# Designing a minibinder for a beta-propeller surface

The target comes from a six-bladed beta-propeller of the FCB group and may be just one domain of it. The site is mostly beta strand, with hydrophobic side chains flanked by charged ones.

Target sequence: MLFPLSIDAGPDGQIYVLDAGNARIQVFDAEGEYLTQWGHRGGGEDEFDFGLGLVPEDFAGSVAVDGEGYIYVAEVFNRRIAGFAP

Starting binder, 90 residues: GLAFSFKGSHLEAAVVKKKNGKIIFLLRVIVPNKKAKKLLKKFDKKKIKIIKKYDDGVELVFSISADANDSKKVRKAFKEAKDFVEEVDQ

A model of the two together, with the target as the first chain:
């Protein structure tokens, strides 16, 4: 995990972390145990661009999770908001 | 001042979940005057706030929200935000 910029909870208490430095979303259960992750650097559908650099200020992004577990990720450097089904 | 000669559009995106349970999709754009007029005609003007006007461009914020517990409305809001981005990029 490198430069986590944003975090939100899902409907079952799962924790979604925007791991900006690694261009991914990581998911943990309510007890803090790792569940899953997806993403890598790029412009494609399962790829993210939260920035590149040596300090947190070089990165930007945000995440929110709705009540049915759909995940929304804002990517400043890909100029989009991406949506993912649970 | 900066004389703002747009060769393209500037766009920043954010998604925020508030303490009250609303999810907000936010799009801050700086676009040419012509594009700003198109955006204001195509999208609900109540969702667009004009932040600053320049000689040849406009800074706008598009904002749309829905209760996180109404996922169908959140997905509809997401689609409208996506359509706004696509219009900016045309």
């Amino acid at each position: 995990m490198l430069f986590p910029l944003s975090i939100d909870a899902g409907p079952d208490g799962q924790i979604y972390v925007l791991d900006a430095g690694n261009a991914r979303i990581q998911v943990f259960d309510a007890e803090g145990e790792y569940l899953t992750q997806w993403g890598h650097r790029g412009g494609g559908e399962d790829e993210f661009d939260f920035g590149l650099g040596l300090v947190p200020e070089d990165f930007a992004g945000s995440v929110a999770v709705d009540g049915e577990g759909y995940i929304y990720v804002a990517e400043v450097f890909n100029r989009r908001i991406a949506g993912f089904a649970p | 001042g900066l004389a703002f000669s747009f060769k393209g559009s500037h766009l920043e995106a954010a998604v925020v979940k508030k303490k009250n349970g609303k999810i907000i999709f936010l799009l801050r754009v700086i676009v040419p005057n012509k594009k700003a007029k198109k955006l204001l005609k195509k999208f609900d003007k109540k969702k667009i706030k004009i932040i600053k006007k320049y000689d040849d461009g406009v800074e706008l914020v598009f904002s749309i929200s829905a209760d996180a517990n109404d996922s169908k409305k959140v997905r509809k809001a997401f689609k409208e935000a996506k359509d706004f981005v696509e219009e900016v990029d045309q």

Every structure and outcome here is computed, with no binding measured in an experiment. Each variant is built on the best design so far and compared with it. Residues belong to the binder unless marked as the target's.

## The second helix and neighboring strands

Problem: E12 on the first strand grazes target V76. On the second helix, S71 hydrogen-bonds to target D66, and V74 lies against target D66 and Y72. What do E12R, S71Q and V74T do?

Solution: Predicted affinity decreases sharply. Q71 and T74 both lose target D66, and R75 loses its salt bridge to target E68. Disturbing this acidic patch may be the cost, though the changes cannot be separated.

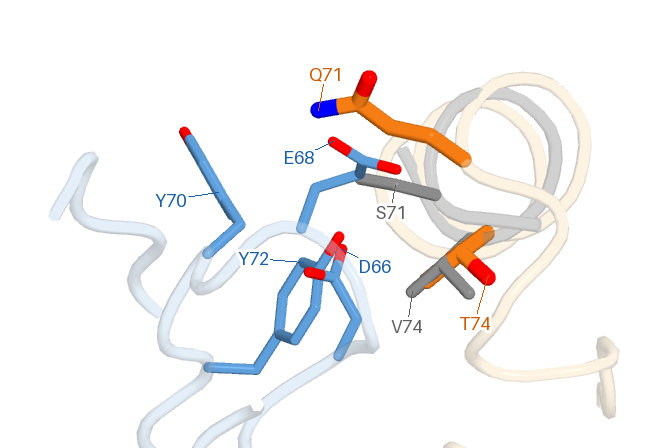
S71Q and V74T near target D66, E68 and Y72, with old side chains gray, new ones orange and target residues blue. Dashes in these pictures mark polar contacts in a single prediction; some don't hold up in repeat predictions, and the text doesn't count them.

Problem: On the second strand, I23 touches target A64 and D66, and F25 covers target Y72 and I81. Helical R75 pairs with target E68. How does I23F, F25L and R75G fare?

Solution: The variant is predicted to impair binding. The pose shifts, and although F23 reaches target Y72, L25 only brushes target I81 and G75 has no steady contact. Lost packing and charge pairing may both matter.

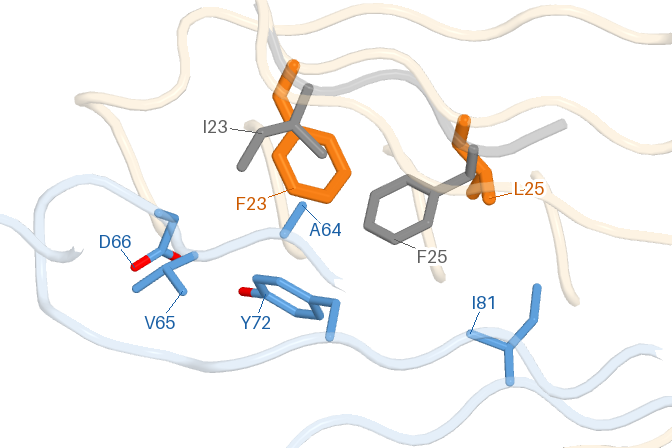
I23F and F25L near target A64, D66, Y72 and I81.

Problem: First-strand A13 rests on target I81. What if A13L joins F25W and R75Y, at the positions contacting target Y72, I81 and E68?

Solution: Predicted binding is about the same. L13 reaches target V76, R79 and R80, W25 keeps both partners, and Y75 gives up the salt bridge. Gains and losses may cancel.

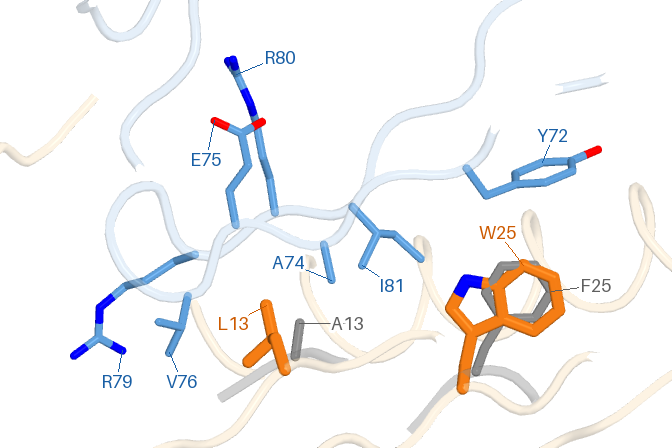
A13L and F25W near target Y72, V76, R79, R80 and I81.

## The ends of the first strand and their surroundings

Problem: A13 touches target I81, K17 pairs with target D8 and bonds to the backbone of target A9 and V65, and S63 has no steady contact. What follows from A13V, K17R and S63K?

Solution: Predicted affinity increases, and all three changes carry forward. V13 contacts target A74, E75, V76 and I81. R17 keeps target D8 and V65, while K63 stays off the interface. Valine's broader packing is a plausible but unisolated cause.

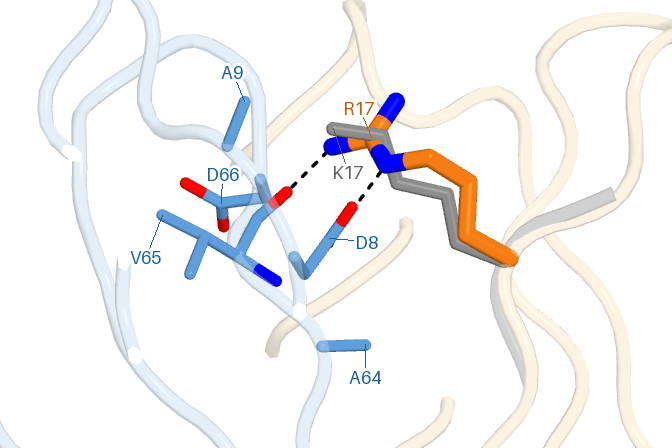
K17R near target D8, A9 and V65.

Problem: D89, late in the second helix, forms a salt bridge with target R79. Does D89E make a difference?

Solution: Predicted affinity holds steady. E89 keeps the bridge, suggesting that either acid can reach.

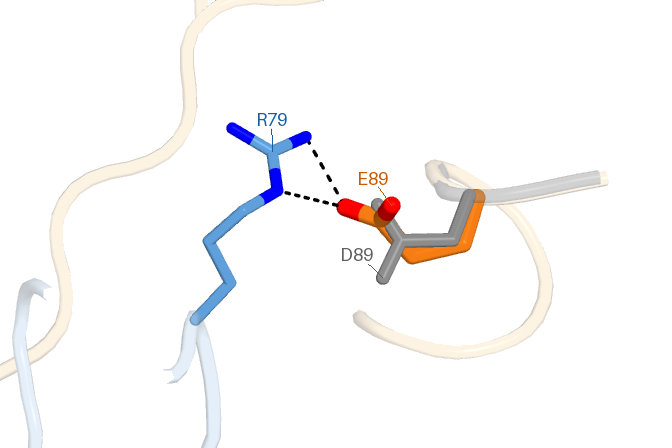
D89E beside target R79.

Problem: First-strand L11 leans on target R79, S71 bonds to target D66, and helical A81 grazes target I81. What about L11Q, S71H and A81W?

Solution: They are predicted to impair binding severely. H71 bonds to target D66 and Y72, and W81 meets target I81, but the pose shifts, Q11 loses contact and V13 sheds packing. The added bulk may displace the binder.

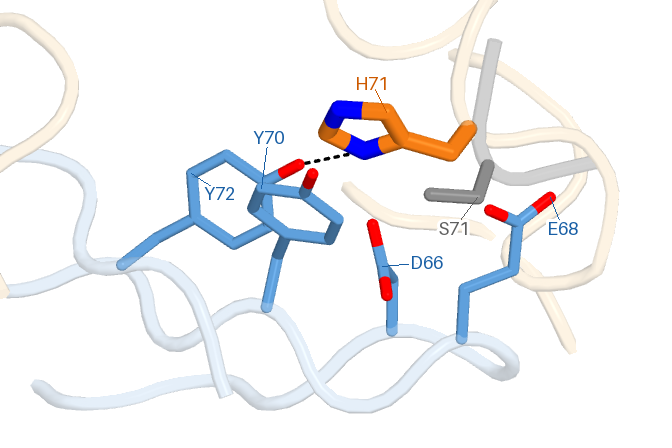
S71H among target D66, E68, Y70 and Y72.

## Across the central face

Problem: R17 pairs with target D8, F25 covers target Y72 and I81, and V74 touches target D66 and Y72. How do R17M, F25M and V74T compare?

Solution: Predicted binding is essentially unchanged. M17 loses the salt bridge, M25 keeps both partners, and T74 hydrogen-bonds to target D66. V16 now bonds to target S62, hinting at a compensating rearrangement of the strand.

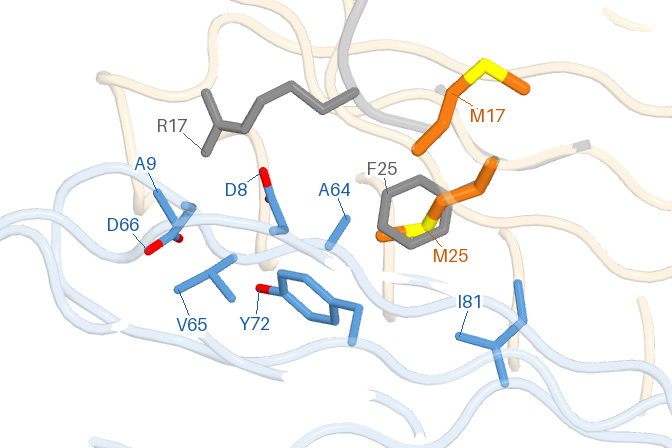
R17M and F25M near target D8, A64, Y72 and I81.

Problem: First-strand A14 skims target S62, A74 and I81. Helical F78 spans target Y72, I81, A82 and G83, and D89 pairs with target R79. What comes of A14F, F78M and D89Y?

Solution: Predicted affinity decreases. F14 meets target S62, but M78 loses target A82 and Y89 cannot form the salt bridge. Either loss could contribute.

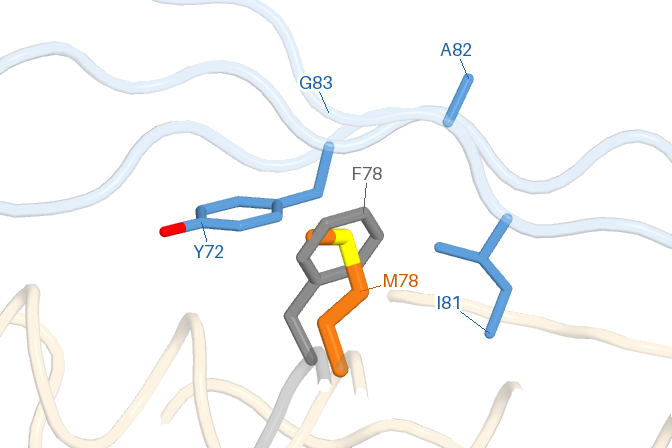
F78M near target Y72, I81, A82 and G83.

Problem: The F25 ring sits against target Y72 and I81. What does F25A do alone?

Solution: It is predicted to impair binding greatly. A25 scarcely reaches target I81, and V15 also loses target Y72. Removing the ring probably leaves a hole in the hydrophobic center.

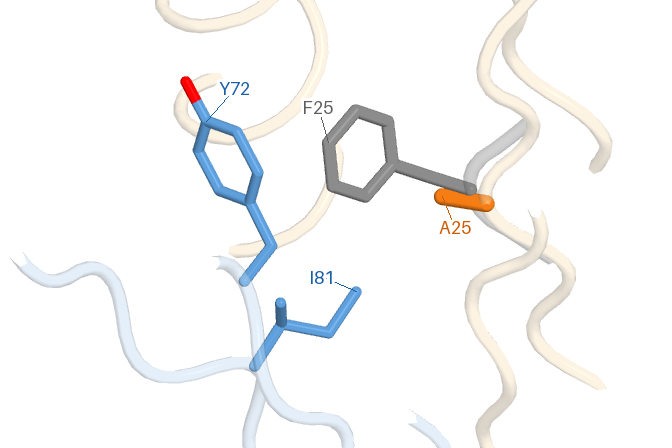
F25A beside target Y72 and I81.

Problem: S71 bonds to target D66 and touches target E68. How does S71N fare?

Solution: Predicted affinity falls. N71 keeps target E68 but loses the hydrogen bond. Serine's compact hydroxyl seems to fit best, since histidine kept the bond in a variant that still fared poorly.

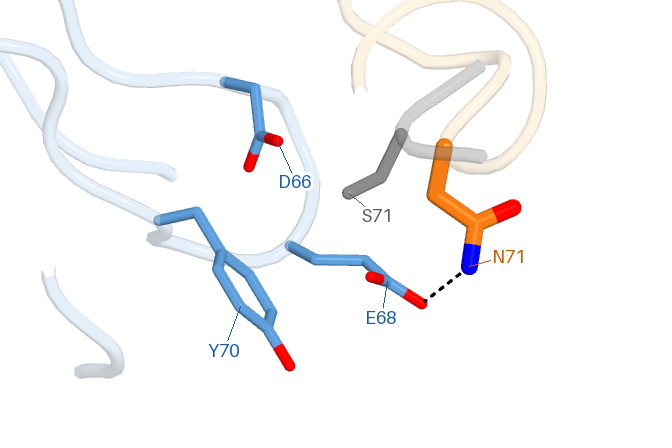
S71N near target D66, E68 and Y70.

Problem: First-strand V15 makes a backbone hydrogen bond to target S62 and touches target V63, A64 and Y72. I23 meets target A64 and D66, and D89 pairs with target R79. What do V15I, I23M and D89L bring?

Solution: The set is predicted to impair binding. I15 keeps its backbone bond but moves toward target V73 and A74, M23 spreads its contacts, and L89 forfeits the salt bridge. That loss, shared with D89Y, is one possible cause.

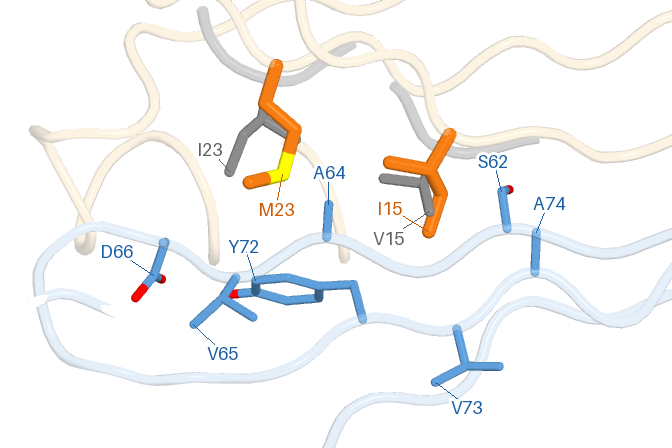
V15I and I23M near target S62, A64, D66 and Y72.

Problem: What if V15, lying along target S62, V63 and A64, loses its side chain through V15G?

Solution: The change is predicted to improve binding and carries forward. G15 hardly touches the target, and V16 takes over the bond to target S62. L11 and A14 gain target V76, while V13 loses packing. The strand appears to slip by one residue, perhaps helped by glycine's flexibility.

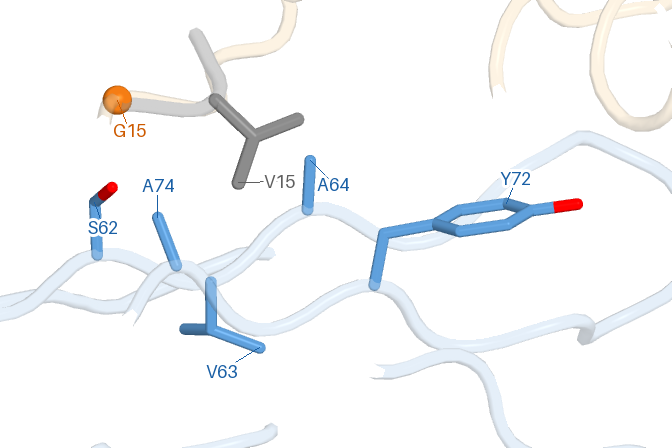
V15G near target S62, V63, A64, Y72 and A74.

Problem: With G15 in place, F25 still covers target Y72 and I81. What does F25W do by itself?

Solution: Predicted affinity decreases. W25 adds target V73, but neighboring L27 loses target I81. The larger ring may crowd the center, a cost that the earlier companion changes or strand arrangement could have hidden.

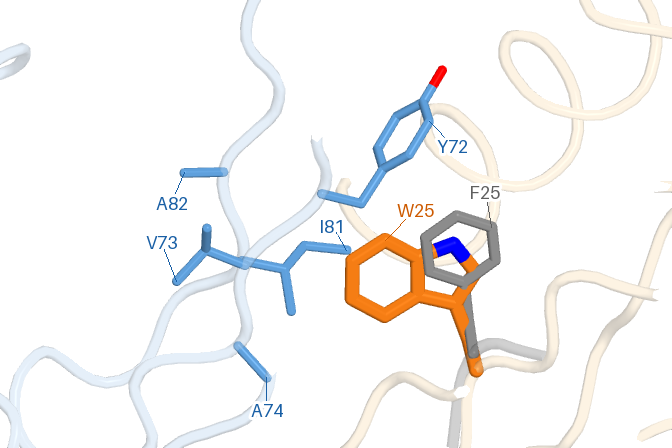
F25W near target Y72, V73 and I81.

## The rim around target V76 and R79

Problem: V85 on the second helix only brushes target R79. Does V85A matter?

Solution: It is predicted to impair binding. A85 has no steady contact, L11 and A14 lose target V76, and V16 loses target A64. Valine may support the strand indirectly.

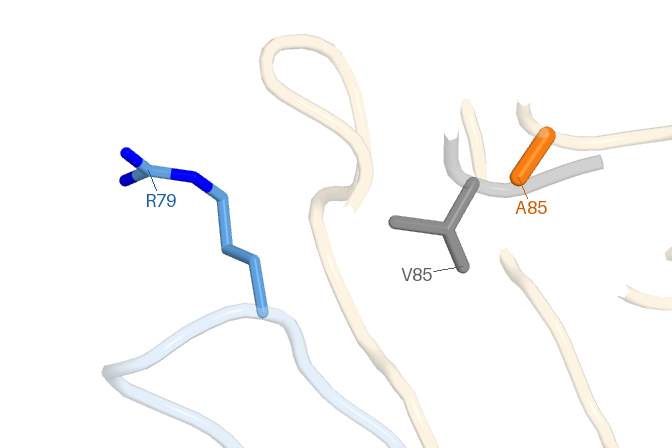
V85A near target R79.

Problem: Loop residue S9 now just grazes target R79. What is the effect of S9D?

Solution: Predicted affinity barely moves. D9 also just grazes the arginine, forming no salt bridge despite its opposite charge.

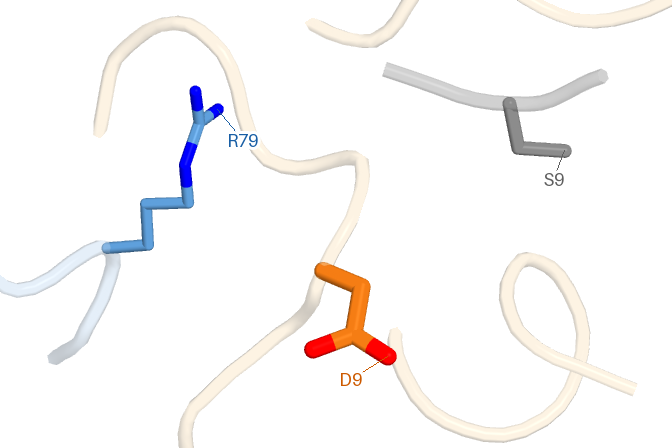
S9D near target R79, with the old binder laid onto the new pose.

Problem: E12 makes glancing contact with target V76. What happens when E12K reverses its charge?

Solution: Predicted binding stays level. K12 remains peripheral, which probably explains the tolerance. Elsewhere, R75 regains its salt bridge to target E68 without evident benefit.

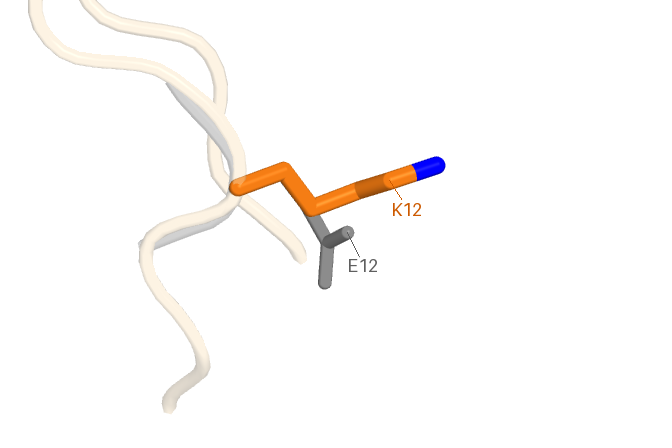
E12K, with no target residue close enough to be drawn.

Problem: A14 rests on target V76, while A3 in a loop and N33 in the first helix have no steady contact. What do A3I, A14P and N33K yield?

Solution: Predicted affinity is much the same. I3 bonds to the backbone of target G83, P14 extends to target A74, R79, R80 and I81, and K33 stays clear. Lost packing by L11, V16 and L27 may offset these gains.

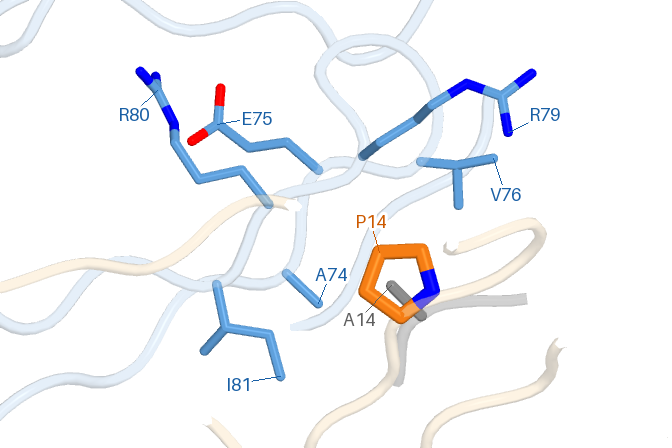
A14P among target A74, V76, R79, R80 and I81.

## What this target wants

The best design overall carries A13V, V15G, K17R and S63K. It is predicted to bind far better than the start, with a confidently modelled interface.

Final sequence: GLAFSFKGSHLEVAGVRKKNGKIIFLLRVIVPNKKAKKLLKKFDKKKIKIIKKYDDGVELVFKISADANDSKKVRKAFKEAKDFVEEVDQ

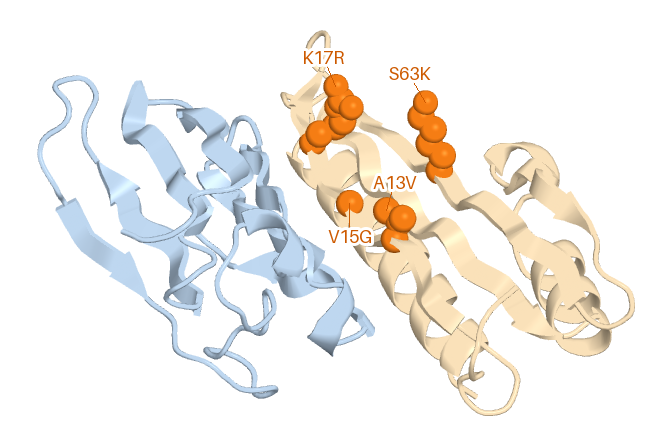
The final complex, with the target pale blue, the binder pale orange and side chains that differ from the start as orange spheres.

The predictions favor a hydrophobic center, with F25 and F78 over target Y72 and I81, supported by L27 and V74. Phenylalanine suits position 25, and methionine was tolerated in combination. Along the first strand they favor glycine at 15, with V16 bonding to target S62 and K18 supplying the positive charge for target D8. L11 and A14 cover target V76.

At the edges, they favor serine at 71 for target D66, valine retained at 85, and an acid at 89 for target R79, though that acid was removed only alongside other changes. They disfavor alanine or tryptophan at 25 and larger residues at 71, and give little reward for extra contacts that displace existing ones.